# Nanobody design against a DUF6916 domain

A site made of glycine-rich loops, short stretches of strand and scattered charges poses an awkward chemical problem: a binder has to replace the water around exposed backbone and carboxylate groups while finding enough nonpolar surface to bury. The target here was such a site on a DUF6916 domain-containing protein from Azospirillaceae, and the binder was a 126-residue nanobody (VHH). All structures and outcomes were model predictions, so experiments might show something different.

Target sequence: MLDIVTRDMFFPHLDKKWVLEDGGGGYLELTLVKADPMHRTKIALVQRMPFLLIFRGPSDKIANEGTYNLSHPIVGTIEGVNVVPTMDLMDPDYPGARYYQVIFC

Starting nanobody: EVQLQASGGGLVQAGGSLRLSCAASGRNASKRAMAWFRQAPGKEREFVTAISHSGLISSYTDSVKGRFTISRDNAKNTVYLEMNSLKPEDTAVYYCATSDSSNISSVDREDDVAYWGQGTQVTVSS

Here is the predicted structure of the unmutated complex.
């Protein structure tokens, strides 16, 4: 499942709400703010062009690094996604927001 | 059928730190969302923080964000509250709480709580 996930599944849904679920009663709404290709060097051979997702979350909830189910109403649910907290993007319209990265290799 | 025992309160100077513990026992203790509430003198009990049964997702009231951290150790059926940069307005009796559900939203309102622990007093002097 994760090996067939591509950047193009996410890019049309920039600025849309996505949901993380931790499988243990935790639930978090996020906004997808980046879906960028990660250009690999020509030395490495991979089955899929790697890409980076950045999500913005609310200031009052924290998702720790871990494995989650990630869902969107149109895309559906992607299970077993590793999510890692990352640096604040310092957007003045979203003070105190928390940011999360997901990397698909 | 769930018993909650809070401990770790005390007197601390402003800017100081304390760590509260809440030991849970009883049916499915490790499968429940857990929360901390607090009650200052003359005020209603208010939500402070909650954690999902997995420990991965937590939530915080605005006044404690960045200063308080909730965590849990399901092998010990214990929830912790690390309180840093304490202020006099954090002075309260702190209560741990849980519900009949693993859902984190089942413990963020006093009316949804199923079981309360004894309180532990936290006093922050200026």
């Amino acid at each position: 499942m994760l090996d067939i996930v591509t950047r193009d599944m996410f890019f049309p849904h920039l600025d849309k709400k996505w949901v993380l679920e931790d499988g243990g009663g935790g639930y978090l709404e996020l906004t997808l703010v980046k879906a960028d290709p990660m250009h690999r060097t020509k030395i490495a051979l991979v089955q899929r062009m790697p890409f980076l997702l950045i999500f913005r979350g609310p200031s009052d909830k924290i998702a720790n690094e871990g494995t989650y189910n990630l869902s969107h109403p149109i895309v559906g649910t992607i299970e077993g996604v590793n999510v890692v907290p990352t640096m604040d993007l310092m957007d003045p319209d979203y003070p105190g927001a928390r940011y999360y990265q997901v990397i698909f290799c | 059928e769930v018993q909650l025992q809070a401990s770790g309160g005390g007197l601390v100077q402003a800017g100081g730190s304390l760590r509260l513990s809440c030991a849970a026992s009883g049916r499915n203790a490790s499968k429940r969302a857990m929360a901390w509430f607090r009650q200052a003198p003359g005020k209603e009990r208010e939500f402070v923080t909650a954690i999902s049964h997995s420990g991965l997702i937590s939530s915080y009231t605005d006044s404690v964000k960045g200063r308080f951290t909730i965590s849990r150790d399901n092998a010990k059926n214990t929830v912790y509250l690390e309180m840093n940069s304490l202020k006099p307005e954090d002075t309260a009796v702190y209560y741990c709480a849980t519900s009949d559900s693993s859902n984190i939203s089942s413990v963020d309102r006093e009316d949804d709580v199923a079981y309360w622990g004894q309180g532990t007093q936290v006093t922050v002097s200026s």

Residues were numbered sequentially along each chain, without an antibody numbering scheme. Each mutant was made from the best design so far, called the template, and all edits were in the binder.

1. Ile104Leu was a predicted improvement on the starting design and became the template. In CDR3, Ile104 had made a backbone hydrogen bond with the backbone of target Gly25. Leucine kept that bond and also packed against target Gly26. Moving the side-chain branch one carbon outward probably helped it lie against the exposed backbone of this glycine loop.

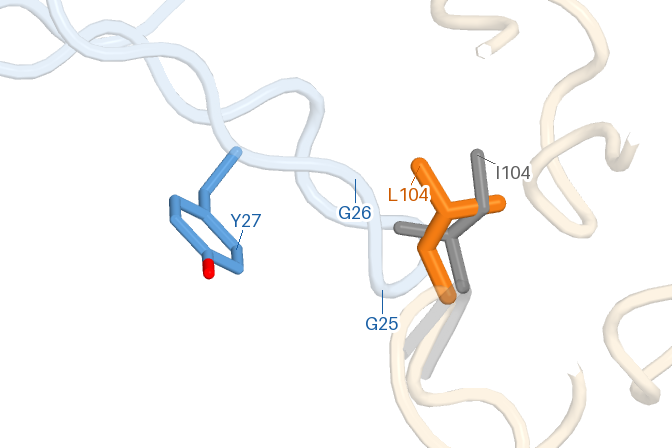
Ile104Leu, with the old side chain in gray, the new one in orange, and target Gly25, Gly26 and Tyr27 in blue. The close-ups each come from a single predicted structure, whose polar contacts are dashed; only those that persist from model to model count as bonds in the text.

2. The Ser54Thr/Gly55Tyr/Leu56Phe mutant was predicted to grip the target far less tightly and was dropped. In the template's CDR2, Ser54 hydrogen-bonded to target Asp22, the backbones of Gly55 and Leu56 bonded to target Asn64, and Leu56 lay against target Asp22 and Tyr68. The mutant could not be placed reliably on the target. Added bulk may have crowded this closely fitted stretch, but no single edit could be blamed.

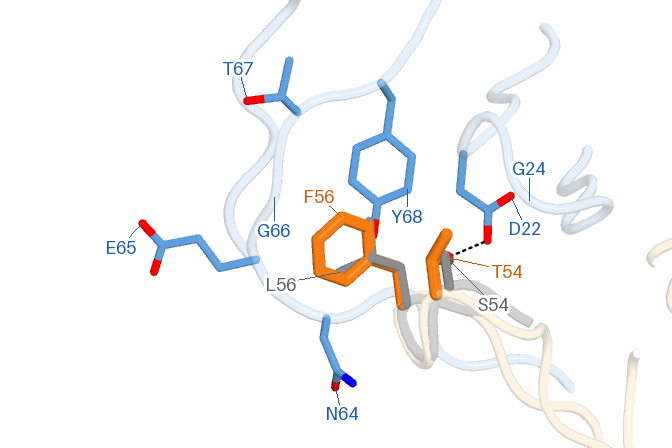
Leu56Phe and Ser54Thr beside target Asp22, Asn64 and Tyr68.

3. With His53Asn/Leu56Val/Asn103Thr present, the binder's modelled hold loosened greatly, and the template was retained. His53 had rested on target Gly24 and shared a backbone hydrogen bond with it, Leu56 had covered target Asp22 and Tyr68, and Asn103 had only grazed target Gly25. No dependable bound structure emerged. Valine is shorter than leucine and branches next to the backbone, which made it a plausible cause, though it was not tested alone.

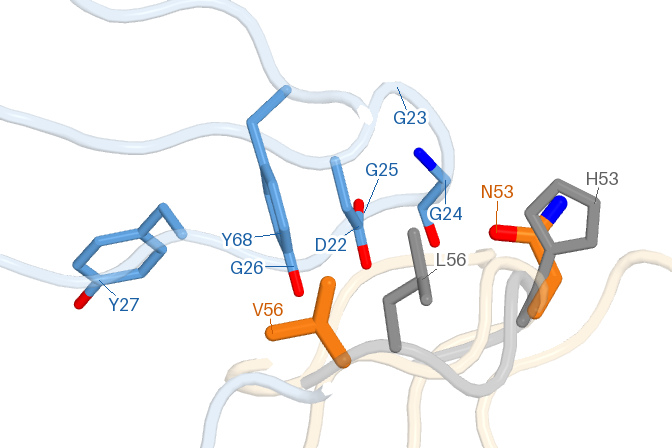
Leu56Val and His53Asn laid onto the template's pose, near target Asp22, Gly24 and Tyr68.

4. Relative to the template, Ser52Gln/Leu56Ser/Ser58Phe made a far poorer predicted binder and was discarded. Ser52 had hydrogen-bonded to target Asp22, Leu56 had supplied nonpolar packing beside it, and the backbone of Ser58 had paired with that of target Ile62. The mutant's position was too uncertain to assign contacts. Glutamine may have been too long to reproduce the serine bond, and serine at 56 would have offered target Tyr68 little surface.

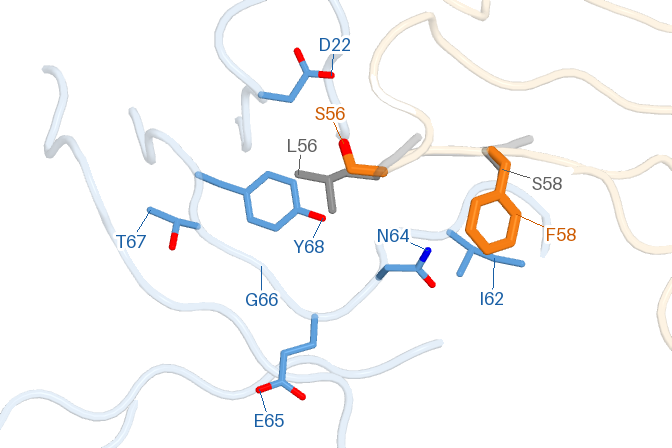
Leu56Ser and Ser58Phe with target Asp22, Ile62, Asn64 and Tyr68.

5. Leu56Gly was a predicted regression from the template and was not kept. Glycine preserved the backbone bond with target Asn64 and made a backbone bond to target Tyr68, but the packing on target Asp22 and Tyr68 disappeared. Elsewhere, binder His53 gained a hydrogen bond to the backbone of target Gly24, while binder Ile57 gained a backbone bond to target Asp22 and contact with target Lys61. These gains apparently did not repay the loss of the leucine side chain.

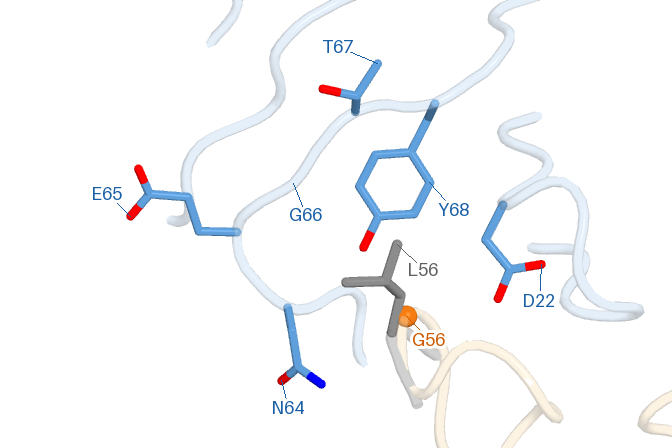
Leu56Gly next to target Asp22, Asn64 and Tyr68.

6. The Leu56Asn/Ser58Phe/Ser59Gly form was computed to grip the target much less tightly, leaving the template unchanged. The original residues had provided packing on target Asp22 and Tyr68, a backbone bond with target Ile62, and contact with target Lys61, respectively. No trustworthy pose showed what replaced them. A polar amide at 56 may have suited the aromatic surface poorly, and glycine at 59 may have loosened the paired backbone, but the effects could not be separated.

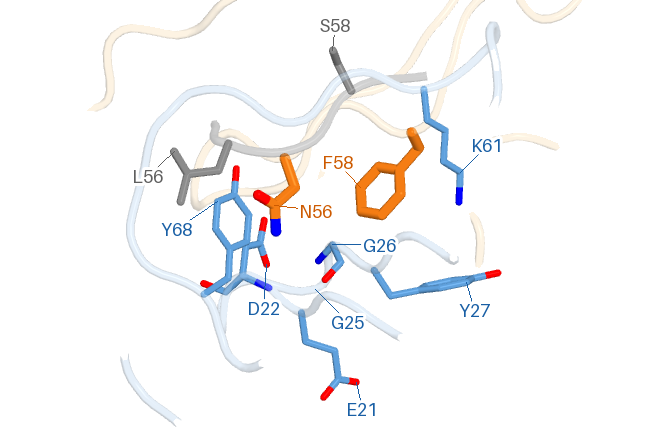
Leu56Asn and Ser58Phe overlaid on the template's pose, with target Asp22, Tyr27, Lys61 and Tyr68.

7. With Ile57Ala in place, the predicted hold on the target weakened sharply, and the edit was rejected. Ile57 had nestled among target Asp22, Gly26, Tyr27, Ala63 and Tyr68, bridging the glycine loop and the neighbouring strands. With alanine, the binder had no well-defined position. A methyl group presumably could not fill that space, which suggested that Ile57 served as a hydrophobic anchor.

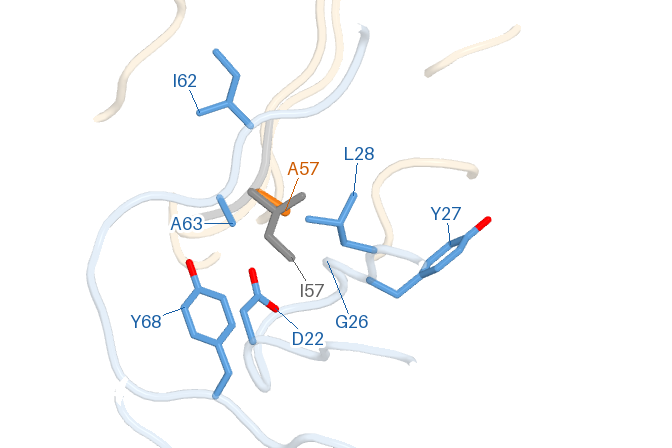
Ile57Ala laid onto the template's pose, among target Asp22, Gly26, Tyr27, Ala63 and Tyr68.

8. Compared with the template, His53Asn gave a roughly equivalent predicted binder, so histidine stayed. Both residues rested on target Gly24 and bonded to it backbone to backbone, an interaction that needs no imidazole ring. This tolerance also made His53Asn an unlikely sole cause of the loss in mutant 3.

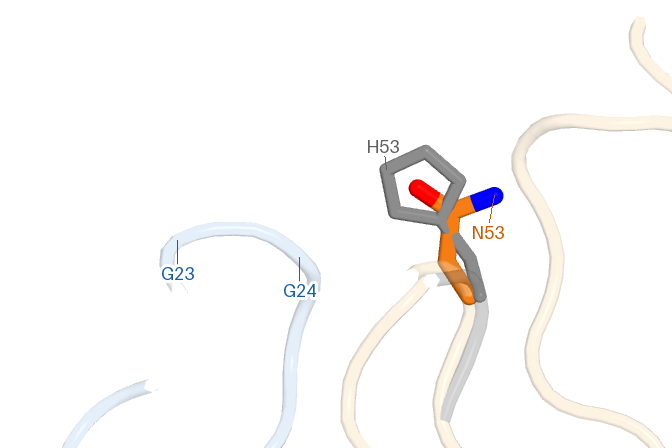
His53Asn beside target Gly23 and Gly24.

9. Leu56Ile was a large predicted regression and was set aside. Leucine had packed against target Asp22 and Tyr68 while its backbone paired with target Asn64, whereas the isoleucine mutant yielded no reliable complex. The two side chains match in size and are similarly nonpolar, so shape was the likely issue. Branching next to the backbone may have disturbed the loop, which would explain why isoleucine fared worse than having no side chain in mutant 5.

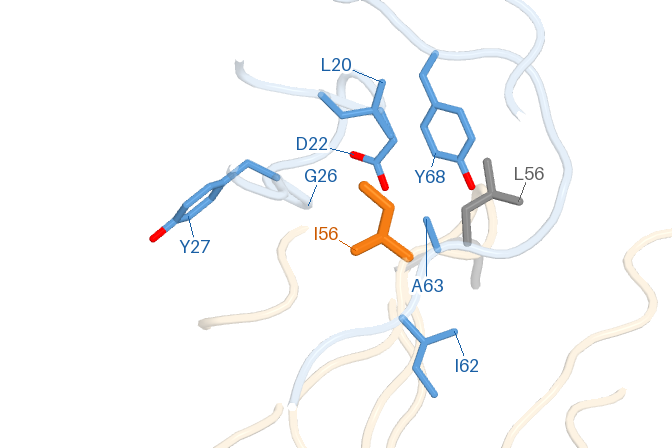
Leu56Ile with target Leu20, Asp22, Ala63 and Tyr68.

10. The Asn103Ser form was expected to grip the target about as tightly as the template and was not adopted. Asparagine and serine alike only brushed target Gly25. At the rim of the interface, exchanging one small polar side chain for another appeared to change little.

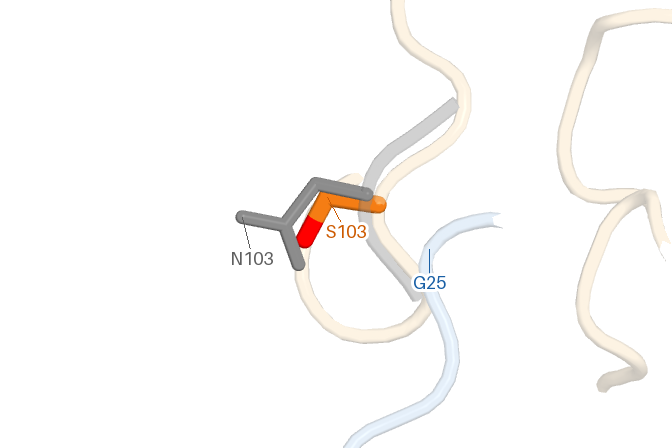
Asn103Ser near target Gly25.

11. Once Leu56Tyr/Ser59Asp/Ser102Pro was introduced, the computed hold loosened severely, and the template stood. Leu56 had lain on target Asp22 and Tyr68, binder Ser59 had met target Lys61, and Ser102 had skimmed target Gly24 and Gly25. The mutant's binding mode was unresolved. Tyrosine may have been too large, aspartate may have been repelled by target Asp60 despite the adjacent lysine, or proline may have bent CDR3.

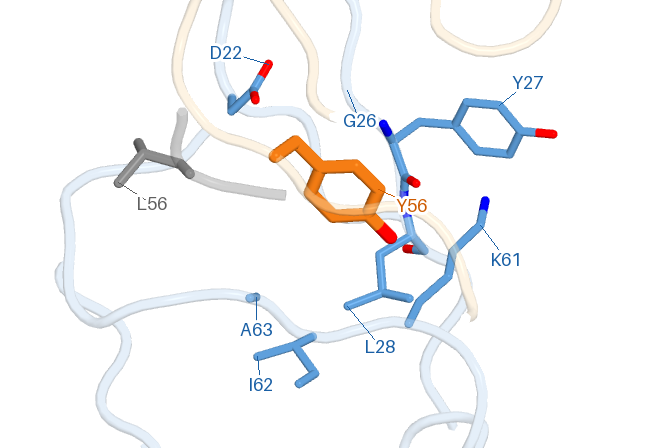
Leu56Tyr superimposed on the template's pose, with target Asp22, Tyr27, Ile62 and Ala63.

12. Relative to the template, Ser52Gly made a poorer predicted binder, and serine was kept. Its hydroxyl had hydrogen-bonded to target Asp22, whereas glycine made no lasting contact with the target. A hydroxyl is a compact donor for a carboxylate, and its loss was the simplest explanation, although extra backbone flexibility could have contributed.

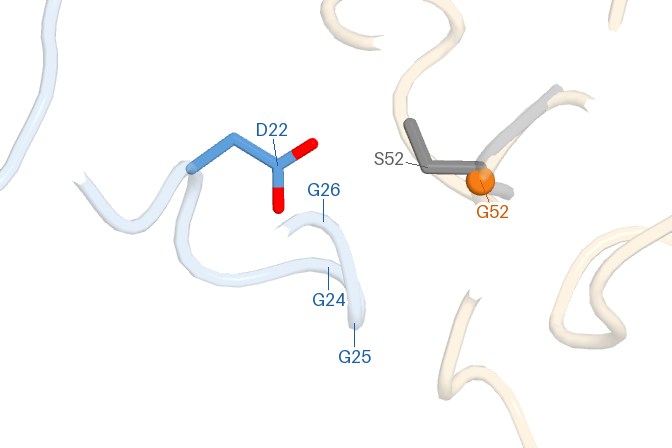
Ser52Gly with target Asp22, Gly24, Gly25 and Gly26.

13. Ser54Gln/Ser58Gln/Leu104Tyr was a steep predicted regression and went no further. Ser54 had bonded to target Asp22, Ser58 had paired with the backbone of target Ile62, and Leu104 had engaged target Gly25 and Gly26. Each replacement was larger, so crowding was plausible, but without a credible pose the contacts could not explain the result.

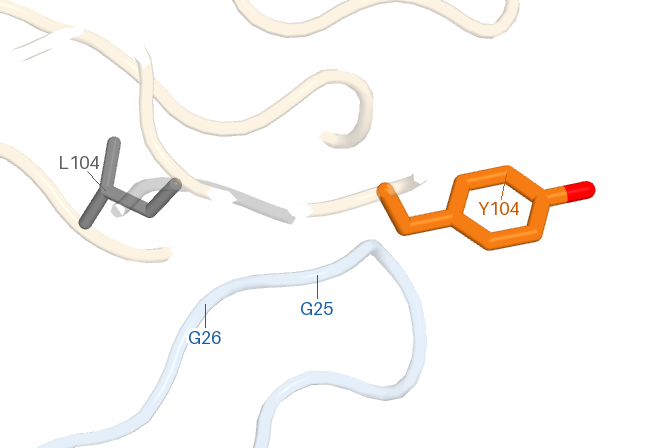
Leu104Tyr laid onto the template's pose, beside target Gly25 and Gly26.

14. The His53Ser/Asn103Leu/Asp108Tyr mutant was predicted to grip the target more tightly, and all three edits joined Ile104Leu in the template. Ser53 kept histidine's packing and backbone bond with target Gly24 and added a side-chain hydrogen bond to that residue's backbone. Leu103, like asparagine, only grazed target Gly25. Tyr108 lightly brushed target Lys61, where aspartate had made no persistent contact. A short hydroxyl suits exposed glycine backbone, but none of these edits was tested alone, so the gain belonged to the set.

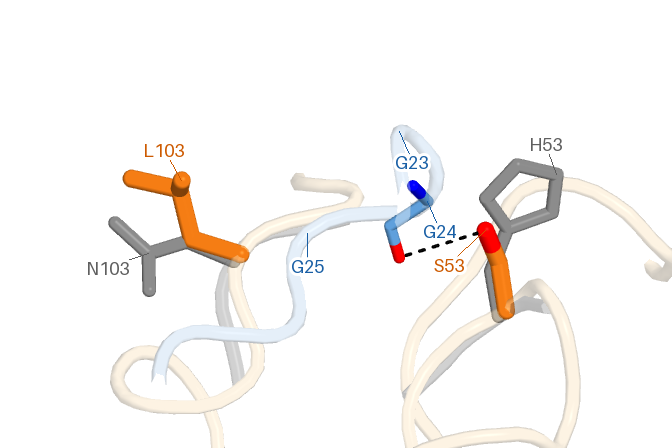
His53Ser and Asn103Leu near target Gly23, Gly24 and Gly25.

15. With Ser59Tyr present, the binder's modelled hold tightened, and this mutant became the template. Serine had touched only target Lys61, while tyrosine lay against both target Asp60 and Lys61. Binder Ile57 also gained contact with target Lys61. Charged residues have nonpolar carbon segments, and the broad ring probably covered these while leaving the charged ends in water.

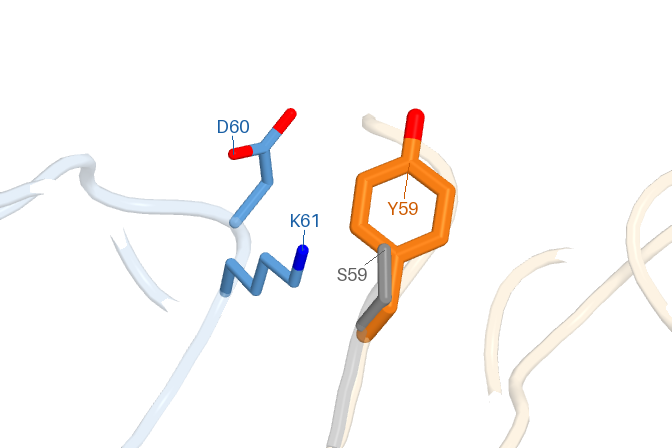
Ser59Tyr beside target Asp60 and Lys61.

16. Against that template, Ser54Ile/Leu56Tyr/Tyr59Arg made a far poorer predicted binder and was not carried forward. Isoleucine removed the hydroxyl that had bonded to target Asp22, tyrosine replaced the leucine fitted against target Asp22 and Tyr68, and arginine replaced the ring lying on target Asp60 and Lys61. The mutant had no convincing bound arrangement, and any of these changes could have contributed.

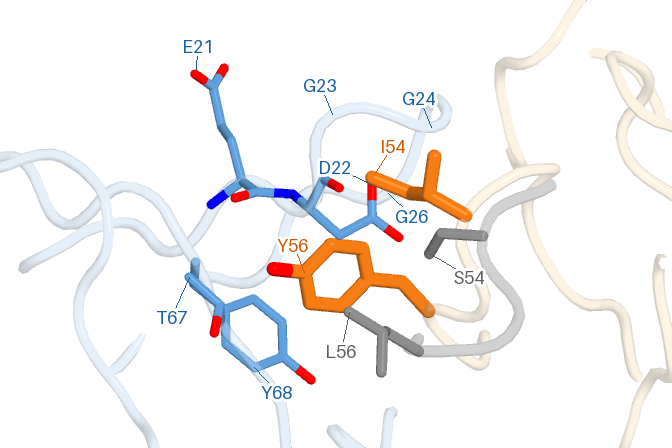
Leu56Tyr and Ser54Ile overlaid on the template's pose, near target Asp22, Gly24 and Tyr68.

The best design was mutant 15, carrying His53Ser/Ser59Tyr/Asn103Leu/Ile104Leu/Asp108Tyr. It was predicted to bind far better than the starting nanobody, and its interface was modelled with confidence.

Final nanobody: EVQLQASGGGLVQAGGSLRLSCAASGRNASKRAMAWFRQAPGKEREFVTAISSSGLISYYTDSVKGRFTISRDNAKNTVYLEMNSLKPEDTAVYYCATSDSSLLSSVYREDDVAYWGQGTQVTVSS

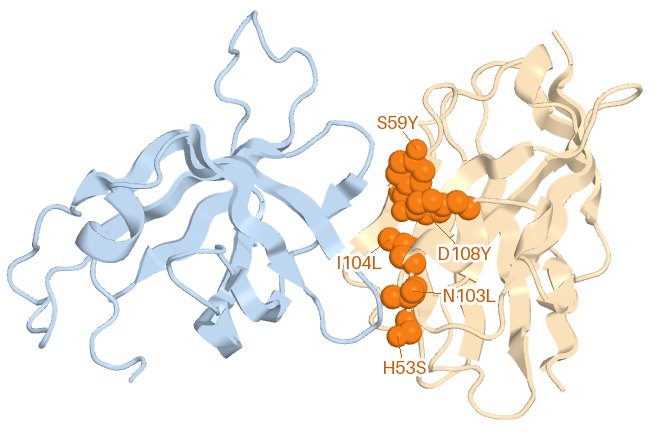
The whole final complex, with the target in pale blue, the binder in pale orange, and side chains that differ from the start as orange spheres.

Overall, the predictions favored an interface carried by CDR2, with leucine at binder position 56 and isoleucine at 57 packed around target Asp22 and Tyr68. Small hydroxyl side chains suited the adjacent loop: Ser52 and Ser54 bonded to target Asp22, and Ser53 to target Gly24, although only Ser52 had its value tested by a single edit. Tyrosine was preferred to serine at 59, over target Asp60 and Lys61. Leucine was preferred to isoleucine at 104, where the backbone bond to target Gly25 persisted in the final model but the packing on target Gly26 did not.

Backbone hydrogen bonds from binder positions 55, 56, 58 and 60 ran along target Asn64, Ile62 and Asp60, and binder Lys65 bonded to target Ser59. Binder Asp62 lay close to the like charge of target Asp60, a possible liability that went untested. Positions 53 and 103 tolerated variation. The predictions argued against shrinking Ile57, removing the Ser52 hydroxyl or replacing Leu56, even with its isomer. Larger side chains at 52, 54, 55 and 58 also appeared only in much poorer mutants, though always alongside other edits.